# Mutating a nanobody against a DUF1127 family protein

The starting design was a nanobody (VHH) modelled against a mostly helical surface of a DUF1127 family protein from Rhodobacterales. All structures and binding effects described here were computed, and none was measured.

Target sequence: MIFANILPAHPLQGLRARIQQAKANNAEFHAKKAIYDRTFNQLSAMSNRDLADIGIRSSDIESIAAQAVEMH

Starting nanobody: EVQVVESGGGLVQPGGSLRLSCAASGFTFSFSSFNVGWYRQAPGNQHERVAIINDQGTTFYPDSVKGRFTISRDNAKNTGYLQMNSLKSEDTAVYYCATRGFTPYSFGKSYWGQGTQVTVSS

A model of the two together, with the target as the first chain:
């Protein structure tokens, strides 16, 4: 039995779905990285005194930036 | 396994200089994608940031070290550096290097070294 002319729509849908998921994952990564980088750079530009005044330890800049990603 | 190892600490006179190194290995992504920070802790105190260099090469310093300390990086060697000049007794502490970045598989994981002692004493 030969199906040379037939391309079932469902096999190509699986491939198309995987490509769309990869694009979505990449977009999500870059959006999260942008939030992280903005937060990290903003906190890094503050003095240690200014950080302490708002309750942030200067050793916690990285983890605070990571938490900002999760709030979005 | 990612590892971060500090070196270059020691005993130095006031006014002297030291250069600290922060060797990183085991990254699945390029070292250039990570921010590098130097932190210090004296007995009884919390960690204090003393320098940061981001993945674009922008540097940040608190006033306590500005003009005396210079952070740099050599991405080809997976290494960060802290040049410490005009050292004062107040600079006596254990110095830690930390790296942090994003990869497609994790968000902002931090890697800290075990520290290197810097002692400024006459």
């Amino acid at each position: 039995m030969i199906f040379a002319n037939i391309l079932p729509a469902h096999p190509l849908q699986g491939l198309r779905a995987r490509i769309q998921q990869a694009k979505a994952n990449n977009a999500e990564f870059h959006a999260k990285k942008a939030i992280y980088d903005r937060t990290f750079n903003q906190l890094s530009a503050m003095s240690n005194r200014d950080l302490a005044d708002i309750g942030i330890r200067s050793s916690d800049i990285e983890s605070i930036a990571a938490q900002a990603v999760e709030m979005h | 396994e990612v590892q971060v190892v500090e070196s270059g600490g020691g005993l130095v006179q006031p006014g002297g200089s030291l250069r600290l190194s922060c060797a990183a290995s085991g990254f699945t992504f390029s070292f250039s994608s990570f921010n590098v920070g130097w932190y210090r802790q004296a007995p009884g105190n919390q960690h204090e940031r003393v320098a940061i260099i981001n993945d674009q090469g922008t540097t940040f310093y608190p006033d306590s070290v500005k003009g005396r300390f210079t952070i740099s990086r050599d991405n080809a060697k997976n290494t960060g550096y802290l040049q410490m000049n005009s050292l004062k007794s107040e600079d006596t502490a254990v110095y830690y290097c930390a790296t942090r970045g994003f990869t497609p598989y994790s968000f902002g994981k931090s890697y800290w070294g075990q520290g290197t002692q810097v002692t400024v004493s006459s």

Numbering runs sequentially along each chain, not by an antibody scheme. In CDR3, F102 lay against target F29, K32, K33, Y36 and V69, flanked by P104 and F107, while R100 met target Y36 and E62. CDR1's N35 and CDR2's I52 rested on target F40, and CDR2's F60 covered target S44 and A45. The framework also took part, with Y39 hydrogen-bonding to target E62 and R49 to target S44, M46, N48 and S58.

Each variant was built on and compared with the best design so far, called the parent.

## N54->D + F60->M + F107->Y

In the parent, N54 hydrogen-bonded to target N41, F60 covered target S44 and A45, and F107 touched target K32. The mutations gave a predicted loss. No reliable pose emerged, so contacts could not explain it.

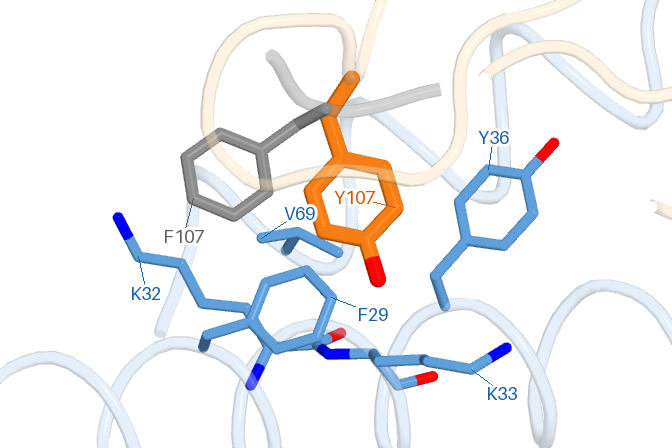
F107->Y near target F29, K32, K33, Y36 and V69, with the old side chain gray, the new one orange and target residues blue. Throughout, dashed lines are the polar contacts of just the one model drawn; the text goes by what most predictions agree on, which may be fewer bonds.

## D55->E + P104->V + F107->D

D55 formed a salt bridge with target K33 near the like-charged D37, while P104 touched target F29 and F107 target K32. This variant scored about level with the parent and was not kept.

E55 and V104 reproduced the old contacts, as might be expected for a longer acid and another small nonpolar residue. D107 had no steady partner and some framework packing disappeared, suggesting that the lost contacts mattered little in this parent.

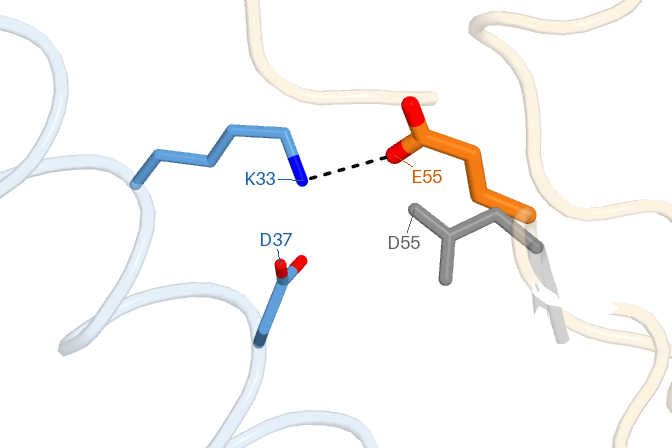
D55->E beside target K33 and D37.

## F60->W + P104->V

F60 lay over target S44 and A45, and P104 against target F29. The pair was predicted to weaken binding, with no dependable pose. Since V104 had appeared in a neutral variant, the bulky tryptophan was the likelier cause.

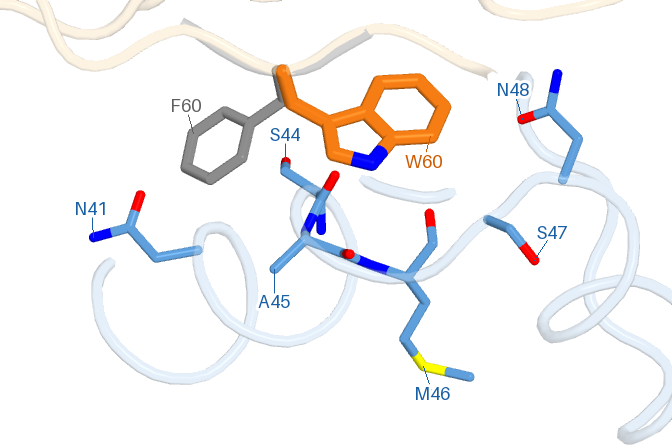
F60->W laid onto the parent's pose, near target N41 and S44 through N48.

## I52->Y + F60->N + F107->I

These mutations replaced the side chains touching target F40, S44 and A45, and K32, respectively. The variant scored below the parent and could not be placed confidently. Tyrosine may have crowded target F40, though no mutation was tested alone.

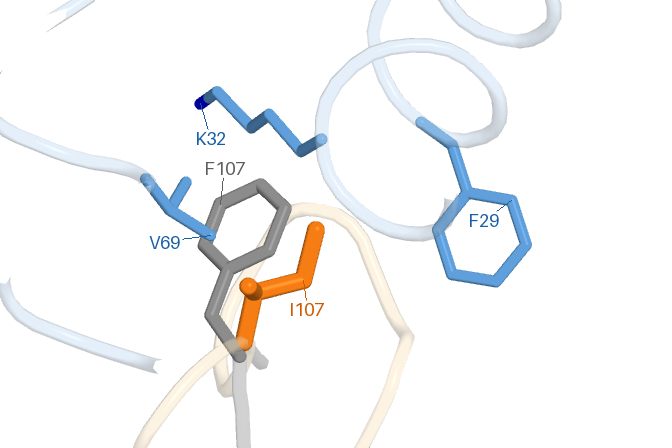
F107->I with target F29, K32 and V69.

## I52->Q + F60->K + F107->W

I52 rested on target F40, F60 on target S44 and A45, and F107 on target K32. The modelled interaction got weaker, and the pose was uncertain. Flexible polar side chains may have been poor substitutes for CDR2's hydrophobic pair.

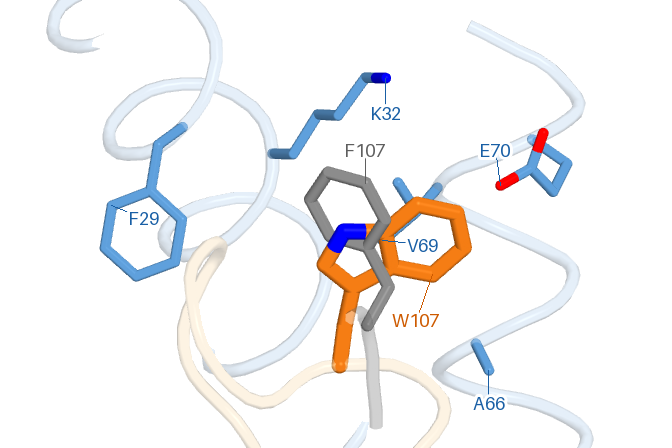
F107->W laid onto the parent's pose, near target F29, K32, A66, V69 and E70.

## I52->F + T103->L + P104->Y

I52 contacted target F40, while T103 grazed target F29 and P104 sat against it. The result was expected to be a weaker binder. Every replacement added bulk, but without a trustworthy pose, crowding remained a guess.

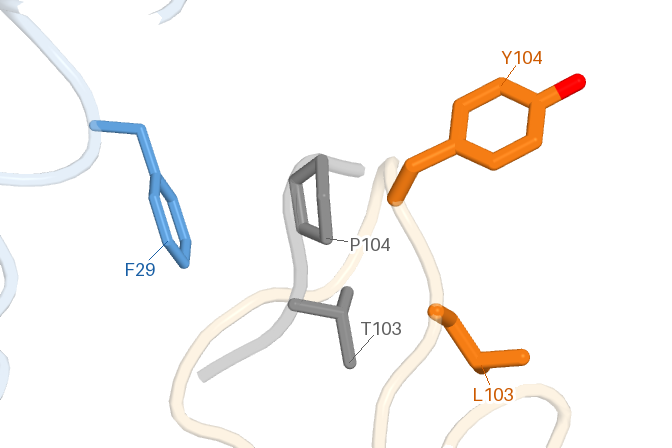
P104->Y + T103->L laid onto the parent's pose, beside target F29.

## N35->I + F60->S

N35 touched target F40, and F60 spanned target S44 and A45. Mutating them brought a predicted loss and no settled pose. Serine may have been too small to cover the surface left by the ring.

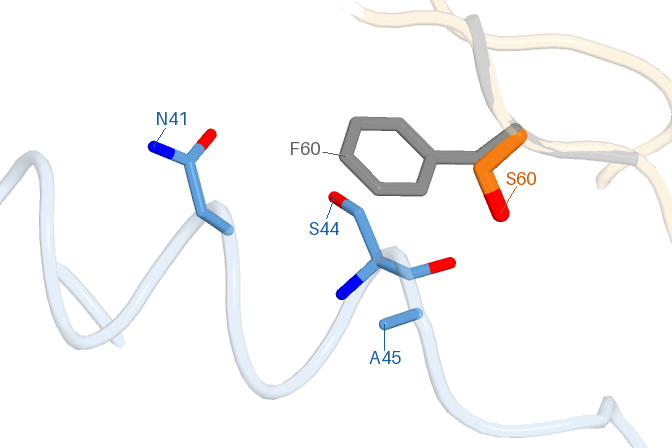
F60->S laid onto the parent's pose, near target N41, S44 and A45.

## F60->Y + G101->L

F60 sat on target S44 and A45, whereas G101 had no steady target contact. This pair was predicted to strengthen binding, and the variant became the parent.

Y60 lay against target F40 and S44 and hydrogen-bonded to N41, plausibly because tyrosine keeps the ring while adding a hydroxyl. L101 found no partner, yet R100 gained a salt bridge to target E62, and F107 reached target F29 and K33. Replacing glycine may have steadied CDR3, so either mutation could have contributed.

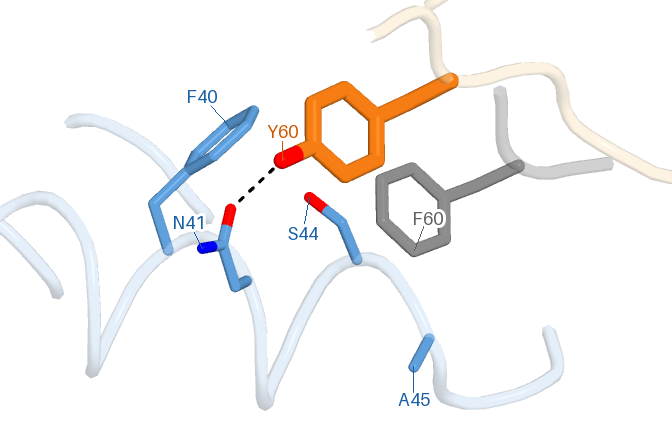
F60->Y among target F40, N41, S44 and A45.

## F102->V + P104->I + F107->E

All three original residues touched target F29. Both phenylalanines also met target K33 and Y36, and F107 extended to target K32 and V69. The variant scored below its parent and lacked a reliable pose. Removing both rings probably stripped the cover from this aromatic patch.

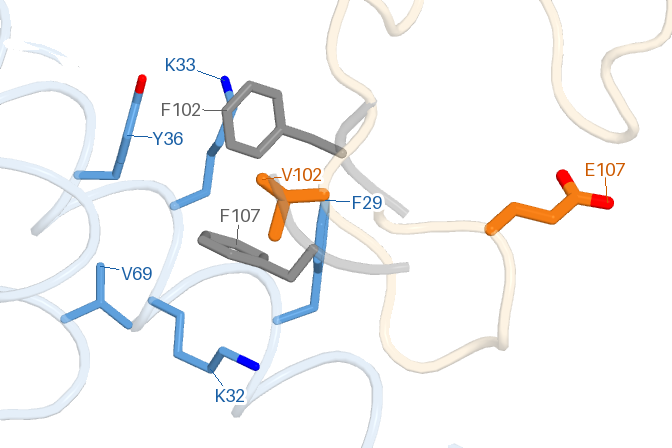
F107->E + F102->V laid onto the parent's pose, against target F29, K32, K33, Y36 and V69.

## S33->G + T58->R + Y60->H

Binder S33 and T58 had no steady partners, while Y60 engaged target F40, N41 and S44. The outcome was a predicted gain, and all three mutations were carried forward.

H60 settled on target S44 and A45, and neither G33 nor R58 made lasting contact. Elsewhere, I52 gained packing with target I61, N54 with target F40, and F107 with target A66. The benefit may therefore have been indirect.

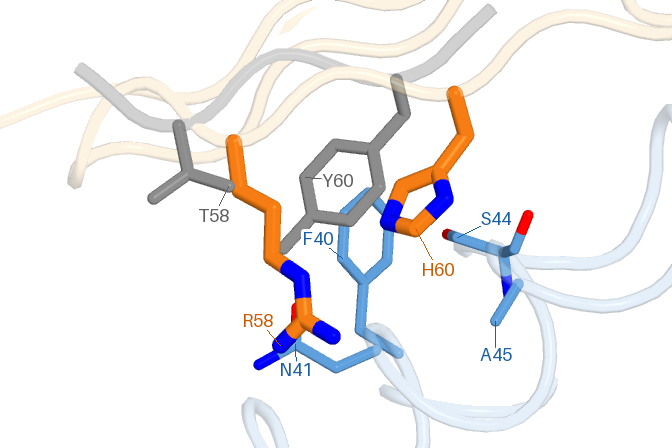
Y60->H + T58->R with target F40, N41, S44 and A45.

## S32->Y + F34->Y + S106->E

In CDR1, S32 and F34 made no steady target contact, and CDR3's S106 only brushed target F29. The modelled interaction got stronger, making this the new parent.

None of the new side chains held the target, but the pose shifted. Q56 gained a hydrogen bond to target D37, and R49 traded its bond to target S44's backbone for one to that of S58. In this pose, R58 lay on target F40 and N41, while H60 nestled among target S44, L51, S58 and I61, hydrogen-bonding to S58 and the M46 backbone. The new seating may explain the gain, though its cause was unclear.

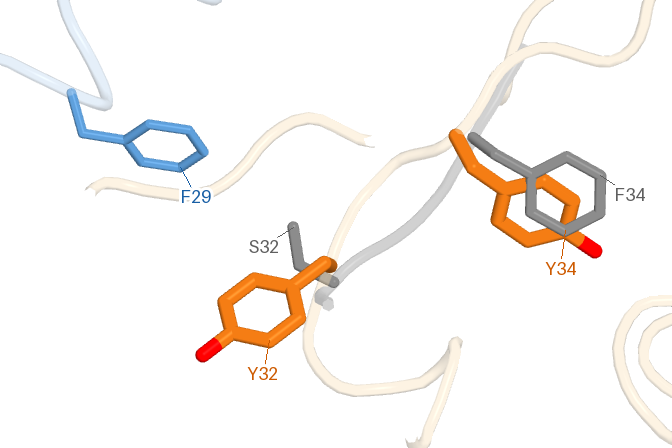
S32->Y + F34->Y, with target F29.

## R58->K + H60->F + F102->I

R58 lay on target F40 and N41, H60 hydrogen-bonded to target M46 and S58, and F102 covered target F29, K33 and Y36. A large predicted loss followed.

The pose shifted, leaving K58 without a steady partner and F60 on target N41, S44 and A45, while I102 kept the old contacts. Phenylalanine had served at position 60 in the starting design, but it cannot make histidine's hydrogen bonds, which probably supported the newer pose.

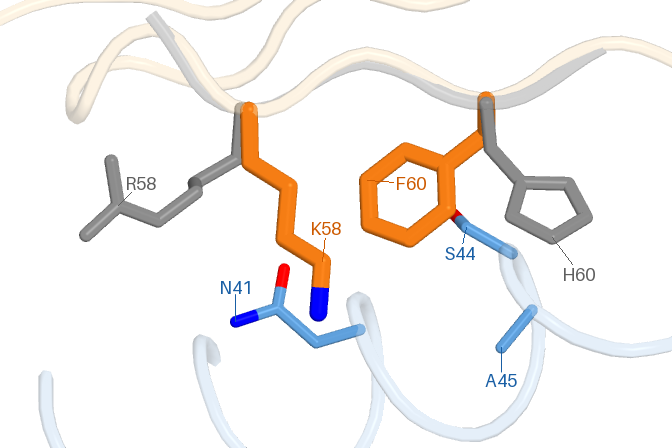
H60->F + R58->K near target N41, S44 and A45, with the parent laid onto the new pose.

## I52->H + R58->Y + F107->Q

I52 touched target F40 and E62, R58 target F40 and N41, and F107 the patch around target F29 and Y36. This variant was expected to be a much weaker binder and had no credible pose. Unlike in the starting design, F107 now packed broadly, so a polar replacement may have cost more.

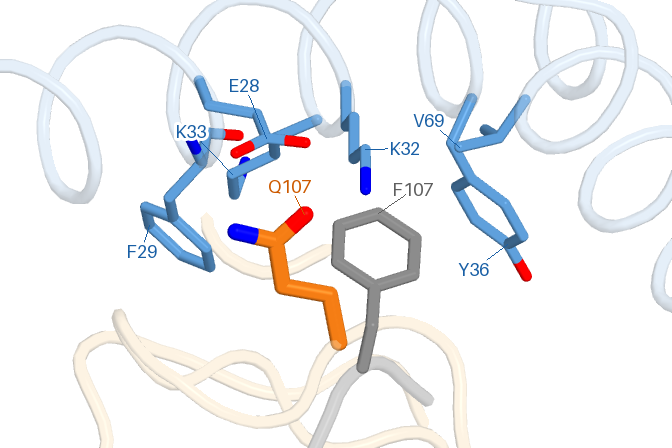
F107->Q with target E28, F29, K32, K33, Y36 and V69.

## R100->Y + F102->Y + T103->I

R100 formed a salt bridge with target E62, F102 met target F29, K33 and Y36, and T103 skimmed target F29. The variant scored far below the parent, with its placement unresolved. Losing the positive charge opposite target E62 was one plausible cause.

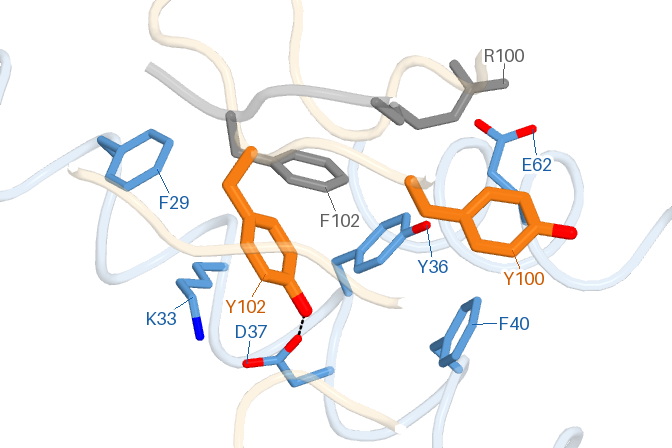
F102->Y + R100->Y with target F29, K33, Y36, D37, F40 and E62.

## R58->Q + T59->L + F102->A

R58 contacted target F40 and N41, T59 grazed target S44, and F102 rested on target F29, K33 and Y36. The mutations were predicted to weaken binding greatly. No firm pose was found, but alanine would be unlikely to fill the ring's space.

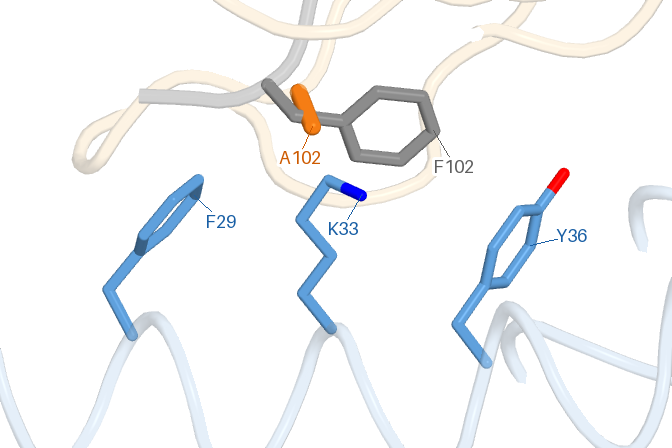
F102->A facing target F29, K33 and Y36.

## R58->K + F102->I + P104->I

R58 leaned on target F40 and N41, while F102 and P104 shared target F29. The modelled interaction became much weaker, without a dependable pose. R58->K + F102->I had now appeared in two large losses, so H60->F need not have caused the earlier one.

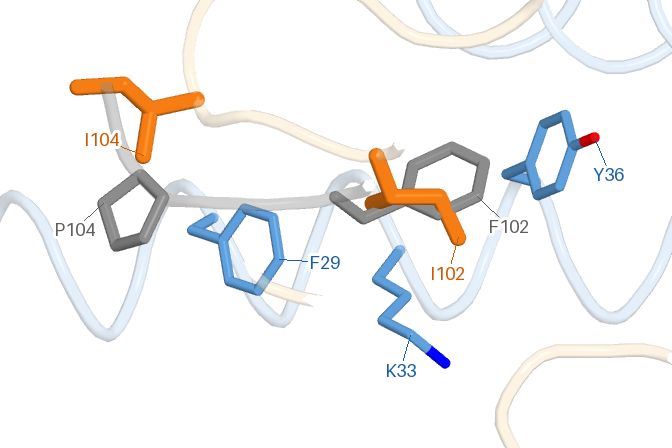
F102->I + P104->I beside target F29, K33 and Y36.

## N35->W + F102->V + T103->L

In this parent N35 hydrogen-bonded to target E62, F102 covered target F29, K33 and Y36, and T103 brushed target F29. The predicted loss was large and the pose uncertain. Tryptophan may have crowded a polar contact, while valine offered less surface than phenylalanine.

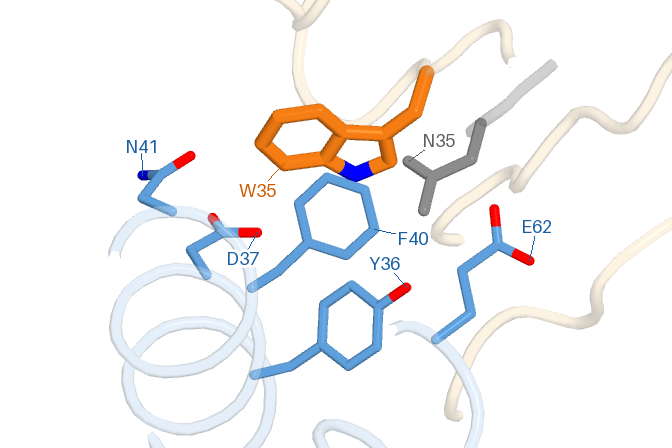
N35->W among target Y36, D37, F40, N41 and E62.

## N54->T + D55->I + P104->Y

N54 touched target F40 and hydrogen-bonded to N41, D55 paired with target K33, and P104 met target F29. The variant scored far below the parent and could not be positioned reliably. Isoleucine cannot form a salt bridge, which may account for part of the loss.

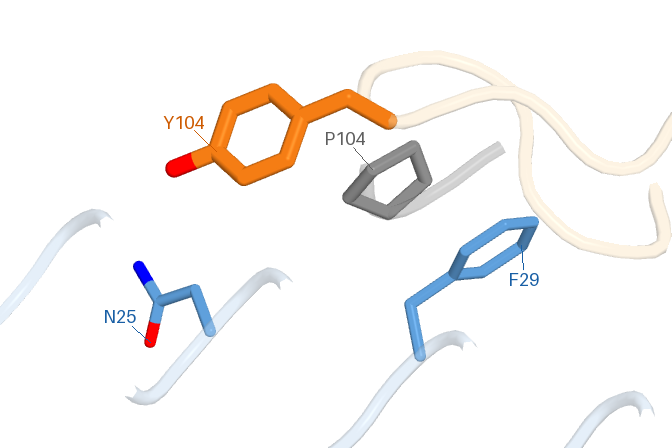
P104->Y laid onto the parent's pose, near target N25 and F29.

## The final design and what the target favors

The best design carried S32->Y + S33->G + F34->Y + T58->R + F60->H + G101->L + S106->E. It was expected to be a much stronger binder than the start, with moderate confidence in its modelled interface.

Final nanobody: EVQVVESGGGLVQPGGSLRLSCAASGFTFSFYGYNVGWYRQAPGNQHERVAIINDQGRTHYPDSVKGRFTISRDNAKNTGYLQMNSLKSEDTAVYYCATRLFTPYEFGKSYWGQGTQVTVSS

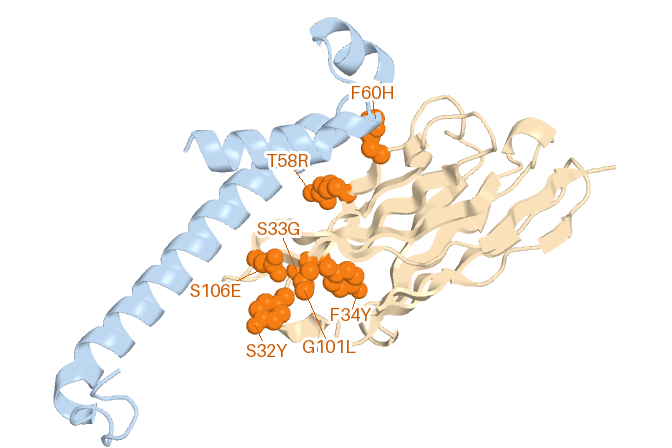
The final complex, with the target pale blue, the binder pale orange and side chains that differ from the start as orange spheres.

The predictions favored aromatic cover from binder F102 and F107 over target F29, K33 and Y36, with a compact nonpolar residue at 104. They also favored hydrophobic I52 on target F40, and R100 and N35 as charged and polar partners for target E62. Along the target's K33, D37 and N41, the preferred binder residues were polar: N54, D55, Q56 and R58. Position 60 did best with a single ring able to hydrogen-bond, ultimately histidine.

Variants that replaced I52, F102, N35 or N54, or put tryptophan or a nonaromatic residue at 60, all scored lower, although always alongside other mutations. Every predicted gain included mutations at positions with no steady target contact. The predictions thus favored preserving the hydrophobic contacts and salt bridges while varying the loop residues around them.